The target is a predicted DsbA-family dithiol-disulfide isomerase from Mycobacteriaceae. Its site centers on an arginine-rich helix and the following loop, with neighboring helices and another loop alongside.

Target sequence: MRTIEVFADVLCPFTHVGLRTLVDRRNRSGRTEPRLRIRAWPLELINGKPLDPHHVDAEIVALRAAVRPDLFTGLSVETFPTTSMAAYALTAAADRTGDPVLGEEVGLAVRHVLFEEGLDIGRSEIVAQIADRFGLKALDGKATSAAVEADWAEGRARGVIGSPHFLTEDGGSWFCPSLAISRDDVGNFVVAWKTDSEAFVESVFG

Starting antibody Fv: VH: EVQLQQSGPELVKPGASVKISCKTSGYTDTDYYMYWVKQSHGKSLEWIGGIDFKDSQKSYNQNFKGKATLTVDRSSSTAYMELRSLTSEDSAVYYCARNNLSSPGTDEHWGQGTSVTVSS VL: DIVMTQSQKFMSTSVGDRVSVTCKASQNIFYDLAWYQQKPGQSPKALIYSASRRASGVPDRFTGSGSGTDFTLTISNVQSEDLAEYFCQQQYSVPYTFGGGTKLEIK

Predicted starting complex, target first:
């Protein structure tokens, strides 16, 4: 089973769009691989504080306006997770099985529950409900911290600079290859599909 | 505007083969997936298989391996499906459909269908 | 193979109504579900991709929802031209199987 590695934060809205877009393209082209091996890029730890829900909401407004008006149907600033670690407990457990299909599915499911169903994946009871669907148990807090810190250290060593950052089997390194992000004259986020993503697609599927 | 034109109806005898064509017209790039669907009279749709027009990567429904062969001719923007060893159970309307892969999942076109009738 | 079940084979409604067509997968297919409309005598037409994403040119009265195993196509403010058969299709794994269809009649 071919895989593509992506270092990403579970709370990153660009990752949610990027992963769904890539998987849709794989499936719409009649392919079953590559599968996503989703590694932690823990912005909470990297920044030393929880993600700002208002900053994330501003990013989502731009994403909805320009590229995916159909997504982010459940999210509320008031119920946004204060931690990513409960979700990483499950995604790390899935990665540990060595099953690339399961790892991908769990990584997509936690993001769907957050962004589309509006449930707080920072809470252990919400994560447990997701885990039950997959026959998994989330890691304990100590094992989770160790797995997340190992992914973060590996990402730094391999030149990862943000979420999402893809590393392809041909040696390619692609930071947020599907979306162009900028600011307008008054400081609002402006998002568009990248028009030069052909090289990324070839690296993934070629 | 993109249009898919399929070859005309086929009336054939059991044991014969047919080759159905599906030609894309209009301005397009080559980054698309062409797939084929069978619809027997009064029945649901059955996915046969597909082919990536750029690199010819194929996928088939197991039920159609050995029955259907998919190919493309990039110079004429034409996809083909050959059905072999035809029986009366192969009588159906066959559609080609095209997913534009350079536009994320929103641009799909269907041919008009090709009727294949197998009778003695 | 993943079995897609549309439990209602026929539905009848009136212009202006709201109707929901359901589709159930035999296993988790996440969001990888499409909806197609086939009007009498015509080819199928894509309505919805990825459970909720409208295809180009599809009116916003068509909405898709659901994930996992249970999916719904909702048609609000039904119009007479919505007389058609509606099919779901999973796009999660080959073969990309279709549901059996739901014929919508407008009375």
């Amino acid at each position: 089973m071919r895989t593509i590695e992506v270092f990403a934060d579970v709370l990153c809205p660009f990752t949610h769009v990027g992963l769904r877009t890539l998987v849709d393209r794989r499936n719409r082209s009649g392919r079953t691989e590559p599968r996503l091996r989703i590694r932690a890029w823990p912005l909470e730890l990297i920044n030393g504080k929880p993600l700002d829900p208002h900053h994330v909401d501003a990013e989502i407004v731009a994403l909805r306006a320009a590229v995916r008006p159909d997504l982010f149907t459940g999210l509320s600033v008031e119920t946004f997770p204060t931690t990513s670690m409960a979700a990483y407990a499950l995604t790390a457990a899935a990665d540990r099985t060595g099953d690339p299909v399961l790892g991908e599915e769990v990584g997509l499911a936690v993001r769907h529950v957050l962004f589309e169903e509006g449930l707080d994946i920072g809470r252990s009871e919400i994560v447990a409900q997701i885990a039950d669907r997959f026959g998994l148990k989330a890691l304990d807090g100590k094992a989770t911290s160790a797995a997340v810190e190992a992914d973060w250290a590996e990402g730094r060593a391999r030149g990862v600079i943000g979420s999402p950052h893809f590393l392809t089997e041909d040696g390619g390194s692609w930071f947020c290859p599907s979306l162009a992000i900028s600011r307008d004259d008054v400081g609002n986020f402006v998002v568009a599909w990248k028009t030069d993503s052909e090289a990324f697609v070839e690296s993934v599927f070629g | 505007e993109v249009q898919l034109q399929q070859s005309g109806p086929e009336l054939v005898k059991p044991g014969a083969s047919v080759k159905i064509s599906c030609k894309t017209s209009g301005y397009t790039d080559t980054d698309y997936y062409m797939y084929w669907v069978k619809q027997s009279h009064g029945k649901s749709l059955e996915w046969i298989g597909g082919i990536d027009f750029k690199d010819s990567q194929k996928s088939y429904n197991q039920n159609f391996k050995g029955k259907a062969t998919l190919t493309v001719d990039r110079s004429s923007s034409t996809a083909y499906m050959e059905l072999r060893s035809l029986t009366s159970e192969d009588s159906a309307v066959y559609y080609c459909a095209r997913n534009n892969l350079s536009s994320p999942g929103t641009d799909e076109h269907w041919g008009q269908g090709t009727s294949v009738t197998v009778s003695s | 193979d993943i079995v897609m079940t549309q439990s209602q084979k026929f539905m009848s409604t009136s212009v202006g109504d709201r109707v929901s067509v359901t589709c159930k997968a035999s296993q988790n297919i996440f969001y990888d579900l499409a909806w197609y409309q086939q009007k009498p005598g015509q080819s199928p037409k894509a309505l919805i991709y990825s459970a909720s994403r409208r295809a180009s040119g599809v009116p916003d009265r068509f909405t898709g929802s659901g994930s996992g195993t249970d999916f719904t196509l909702t048609i609000s403010n039904v119009q007479s031209e919505d007389l058609a058969e509606y099919f779901c299709q999973q796009q999660y794994s080959v073969p990309y199987t279709f549901g059996g269809g739901t014929k919508l009649e407008i009375k």

Binder residues are marked HC (heavy chain) or LC (light chain), unmarked residues are the target's, and numbering runs sequentially along each chain. Nothing here is tested at the bench: structures and binding effects alike are computed.

Problem: In the first round, what does changing HC Ser102 to Arg do?

Solution: Predicted affinity decreases sharply. This CDR-H3 serine only grazes Arg25, and the variant cannot be placed reliably. Positive charge may be unwelcome beside that arginine. The starting Fv remains the working design.

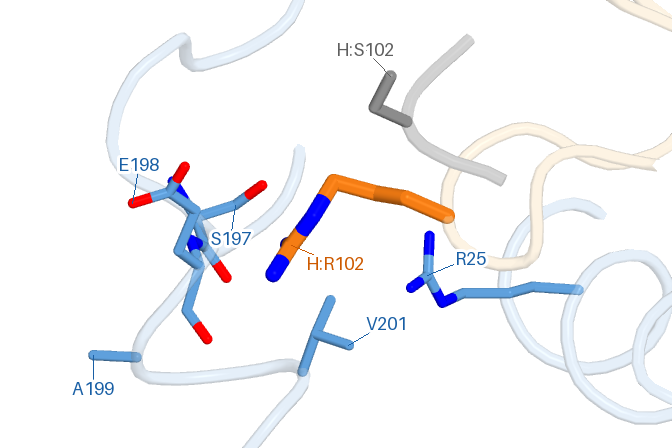
HC Ser102 (gray) to Arg (orange), overlaid on the earlier pose, with target residues including Arg25 and Glu198 in blue. Each close-up shows one of several predicted models, with close polar atoms joined by dashes; only those that persist from model to model count as bonds in the text.

Problem: How does HC Gln57 to Tyr, in CDR-H2, fare?

Solution: It ranks better and joins the working design. Both side chains rest against Arg31, but an aromatic ring plausibly offers the flat, charged end of arginine a better surface.

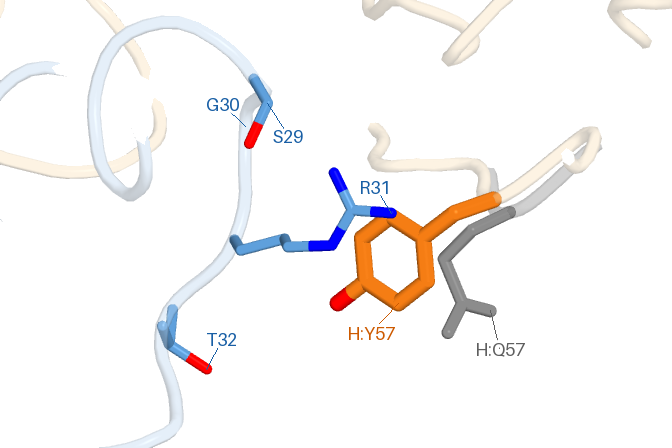
HC Gln57 to Tyr, with Gly30 and Arg31.

Problem: What follows from pairing HC Ser102 to Arg with LC Phe30 to Tyr?

Solution: The pair ranks far worse and is dropped. The CDR-L1 phenylalanine lies against Leu108, Ala109 and His112, but no dependable structure shows what replaces those contacts. The arginine, already unfavorable alone, could account for the loss.

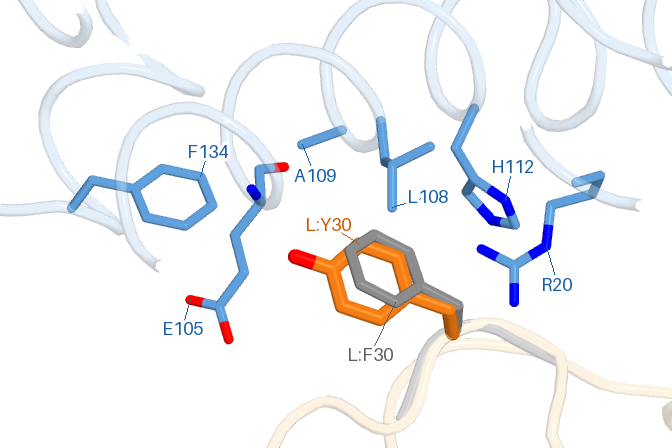
LC Phe30 to Tyr, overlaid on the earlier pose, with Leu108, Ala109 and His112.

Problem: What about HC Ser103 to Val with LC Val94 to Ala?

Solution: Predicted affinity is much lower, so neither stays. The serine has no steady target contact, while the original CDR-L3 valine touches Gly30. Alanine may lose that fit, but the pose is uncertain and neither substitution is isolated.

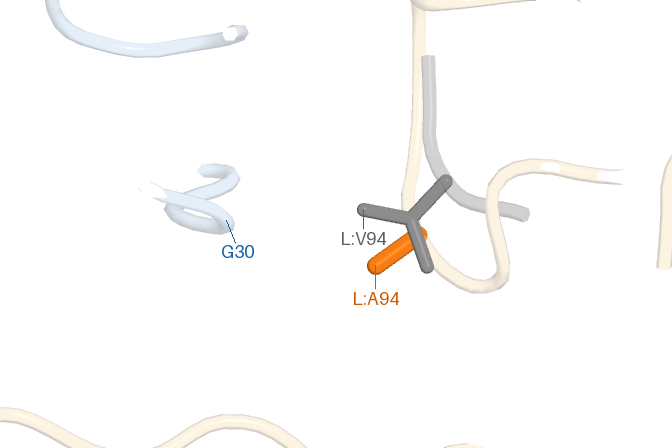
LC Val94 to Ala, with Gly30.

Problem: How does HC Asp52 to Tyr compare with the working design?

Solution: It is far inferior by the score and is discarded. A salt bridge from CDR-H2 to Arg31 gives way to a hydrogen bond with Arg25, and LC Tyr96 loses its hydrogen bond to the Gly30 backbone. The neutral contact apparently cannot replace the charge pair.

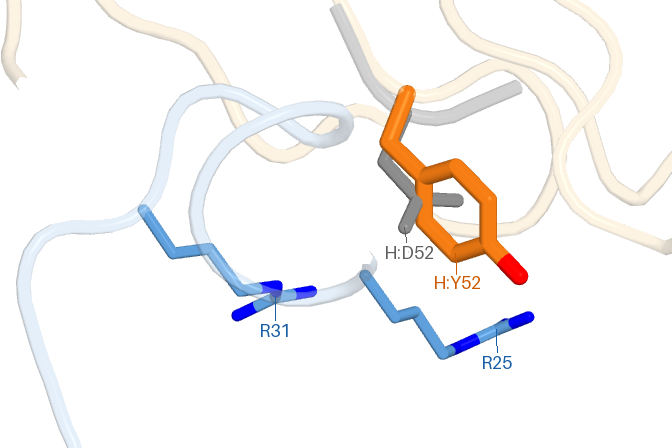
HC Asp52 to Tyr, with Arg25 and Arg31.

Problem: What if HC Tyr33 to Phe accompanies HC Ser102 to Arg?

Solution: The combination is computed to be strongly unfavorable and is set aside. The CDR-H1 tyrosine covers Arg28, Ser29 and Gly30. With the arginine present and no trustworthy pose, the value of the tyrosine's hydroxyl remains unknown.

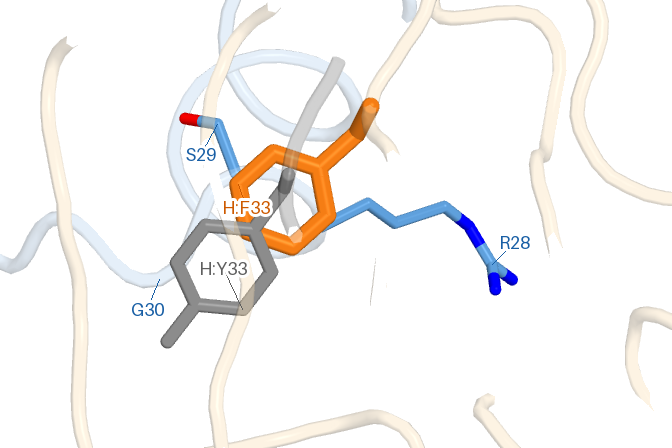
HC Tyr33 to Phe, with Arg28, Ser29 and Gly30.

Problem: What does LC Gln91 to Asp do in CDR-L3?

Solution: Predicted affinity is about unchanged, and glutamine stays. It skims Asn27 and Arg28, whereas aspartate skims only Asn27 and forms no salt bridge. LC Phe30 gains packing with Phe134 and LC Tyr92 with Glu105, perhaps offsetting a backbone hydrogen bond lost between LC Tyr92 and Asn27.

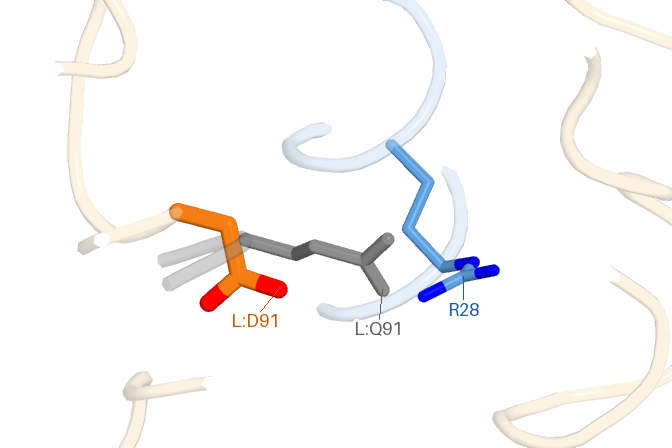
LC Gln91 to Asp, with Arg28.

Problem: How do HC Asp52 to Glu and HC Leu101 to Arg fare together?

Solution: They rank far worse and are not kept. The aspartate pairs with Arg31, while the CDR-H3 leucine nestles against Arg28 and Ser29, its backbone hydrogen-bonded to Arg25. A longer acid might misalign the bridge, or the new arginine might be repelled, but no reliable pose distinguishes these possibilities.

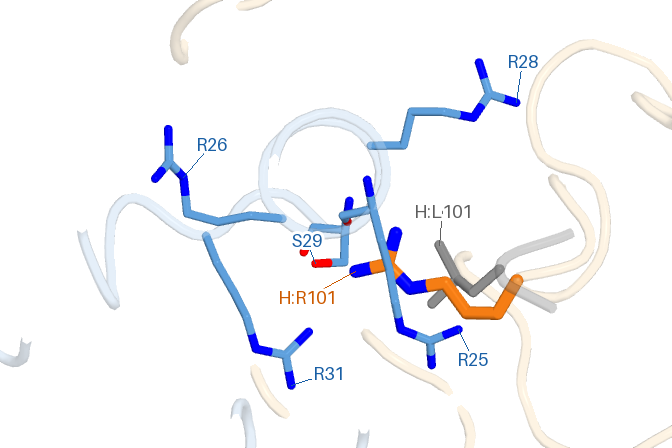
HC Leu101 to Arg, overlaid on the earlier pose, with Arg25, Arg28 and Ser29.

Problem: What results from HC Tyr33 to Lys plus LC Arg53 to Tyr?

Solution: Predicted affinity decreases steeply, and the working design stands. The pair removes the ring over Arg28, Ser29 and Gly30, along with a CDR-L2 arginine that bridges to Asp70 but sits near the like-charged Arg68. The new contacts are unresolved, and blame cannot be divided.

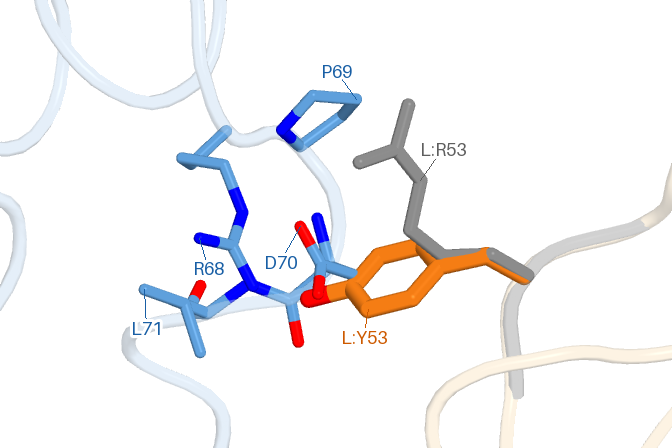
LC Arg53 to Tyr, overlaid on the earlier pose, with Arg68 and Asp70.

Problem: What does LC Phe30 to Tyr do alone?

Solution: It ranks about the same and is not adopted. The ring trades Leu108, Ala109 and His112 for Glu105 and Phe134, while HC Asn99 loses a hydrogen bond to Arg28. This neutral result points to HC Arg102 as the third round's liability.

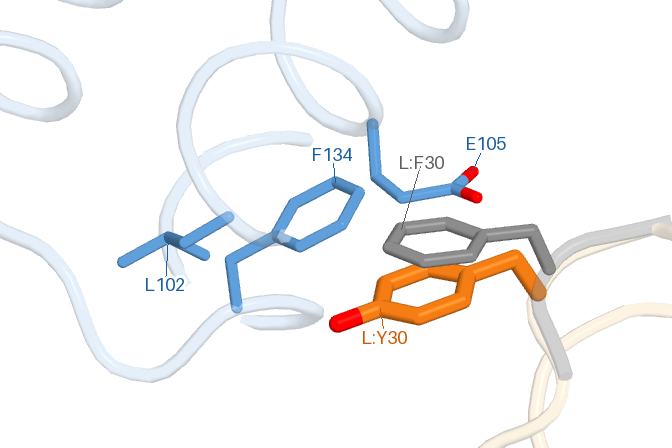
LC Phe30 to Tyr, with Glu105 and Phe134, the old binder overlaid on the new pose.

Problem: What results from LC Asp32 to Tyr plus LC Arg53 to Ile?

Solution: Predicted affinity increases, and both enter the working design. The CDR-L1 aspartate bridges to Arg20 but lies near Asp24; tyrosine instead fits against Val23, Asn27 and Glu105, hydrogen-bonding to the last. Isoleucine gives up the Asp70 salt bridge, escapes the like charge of Arg68, and lies against Asp70 and Leu71.

The pose also shifts, bringing HC Leu101 against Arg25 and moving LC Phe30 onto Glu105 and Phe134. Trading conflicted charges for packing probably helps, though neither substitution can claim the gain alone.

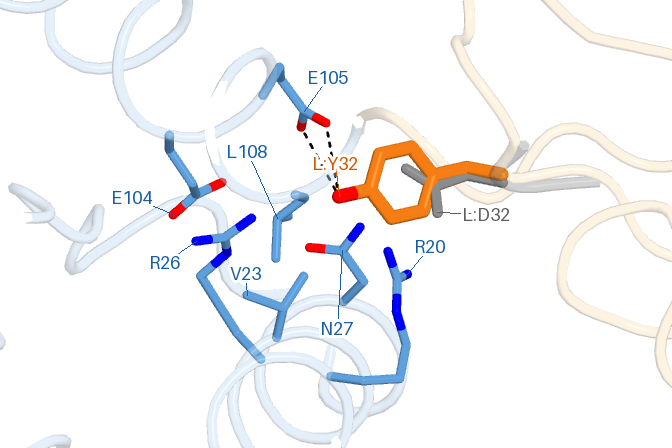
LC Asp32 to Tyr, with Arg20, Val23, Asn27 and Glu105, the old binder overlaid on the new pose.

Problem: On this working design, how does HC Ser102 to Arg fare?

Solution: Predicted affinity is lower, so serine stays. A glancing contact with Arg25 becomes one with Glu198, without a salt bridge. The added charge again seems poorly compensated.

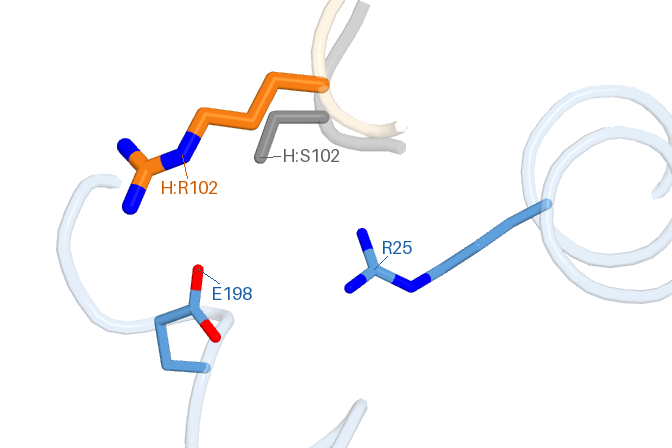
HC Ser102 to Arg, with Arg25 and Glu198.

Problem: What about HC Leu101 to Thr with LC Val94 to Ala?

Solution: The variant is far inferior by the score and is rejected. Smaller side chains may sacrifice the leucine's fit against Arg25, Arg28 and Ser29 and the valine's against Gly30. No convincing pose emerges, and their separate effects are unknown.

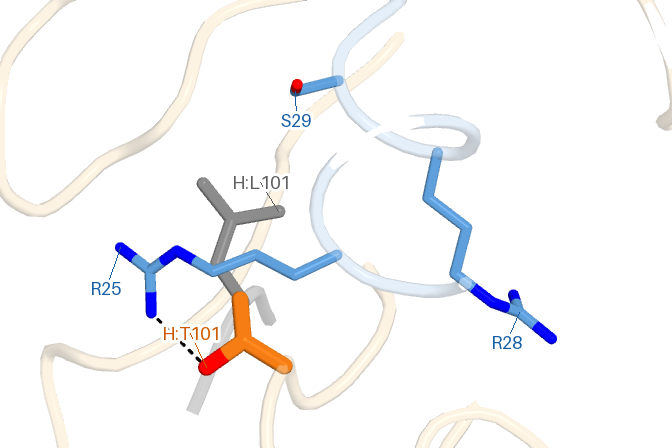
HC Leu101 to Thr, with Arg25, Arg28 and Ser29.

Problem: What does HC Gly105 to Ser do in CDR-H3?

Solution: It is computed to be roughly neutral, and glycine is retained. A faint contact with Arg28 becomes a backbone hydrogen bond. Meanwhile, LC Tyr92 takes over packing and hydrogen bonding with Glu105 from LC Tyr32, and LC Tyr31 loses its hydrogen bond to Arg133. Gains and losses appear to cancel.

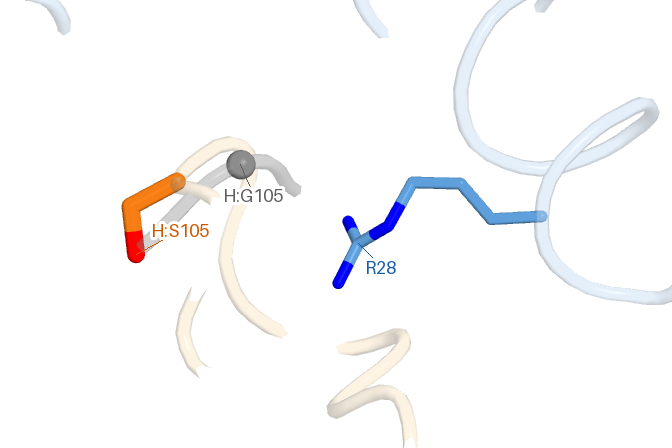
HC Gly105 to Ser, with Arg28.

The best design carries HC Gln57 to Tyr, LC Asp32 to Tyr and LC Arg53 to Ile. It ranks far better than the start, with moderate confidence in its predicted interface.

Final sequence: VH: EVQLQQSGPELVKPGASVKISCKTSGYTDTDYYMYWVKQSHGKSLEWIGGIDFKDSYKSYNQNFKGKATLTVDRSSSTAYMELRSLTSEDSAVYYCARNNLSSPGTDEHWGQGTSVTVSS VL: DIVMTQSQKFMSTSVGDRVSVTCKASQNIFYYLAWYQQKPGQSPKALIYSASIRASGVPDRFTGSGSGTDFTLTISNVQSEDLAEYFCQQQYSVPYTFGGGTKLEIK

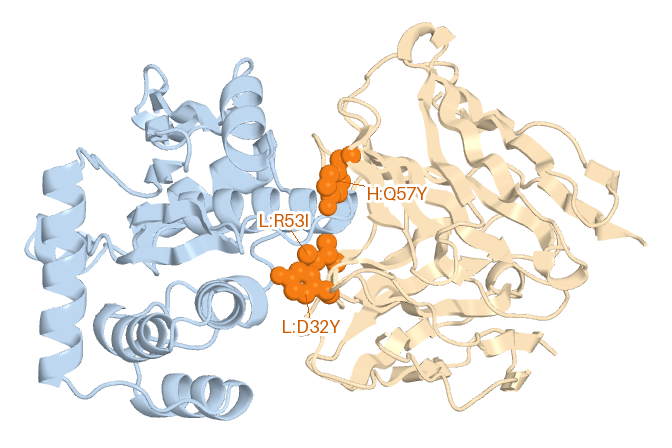
The final complex, with the target pale blue, the binder pale orange and the substituted side chains as orange spheres.

Around Arg31, the predictions favor acidic HC Asp52 and HC Asp55 beside aromatic HC Tyr57. HC Asp31 pairs with Arg25, while HC Tyr33, HC Leu101, LC Val94 and LC Tyr96 cover the helix end and Gly30 with rings and aliphatic groups. Where the target's charges are mixed, uncharged LC Tyr32 and LC Ile53 are favored as a pair. The predictions argue against arginine at HC 102 and tyrosine at HC 52 and, less certainly because the evidence comes from paired substitutions, against placing positive charge at HC 33 or HC 101, or shrinking HC Leu101 or LC Val94.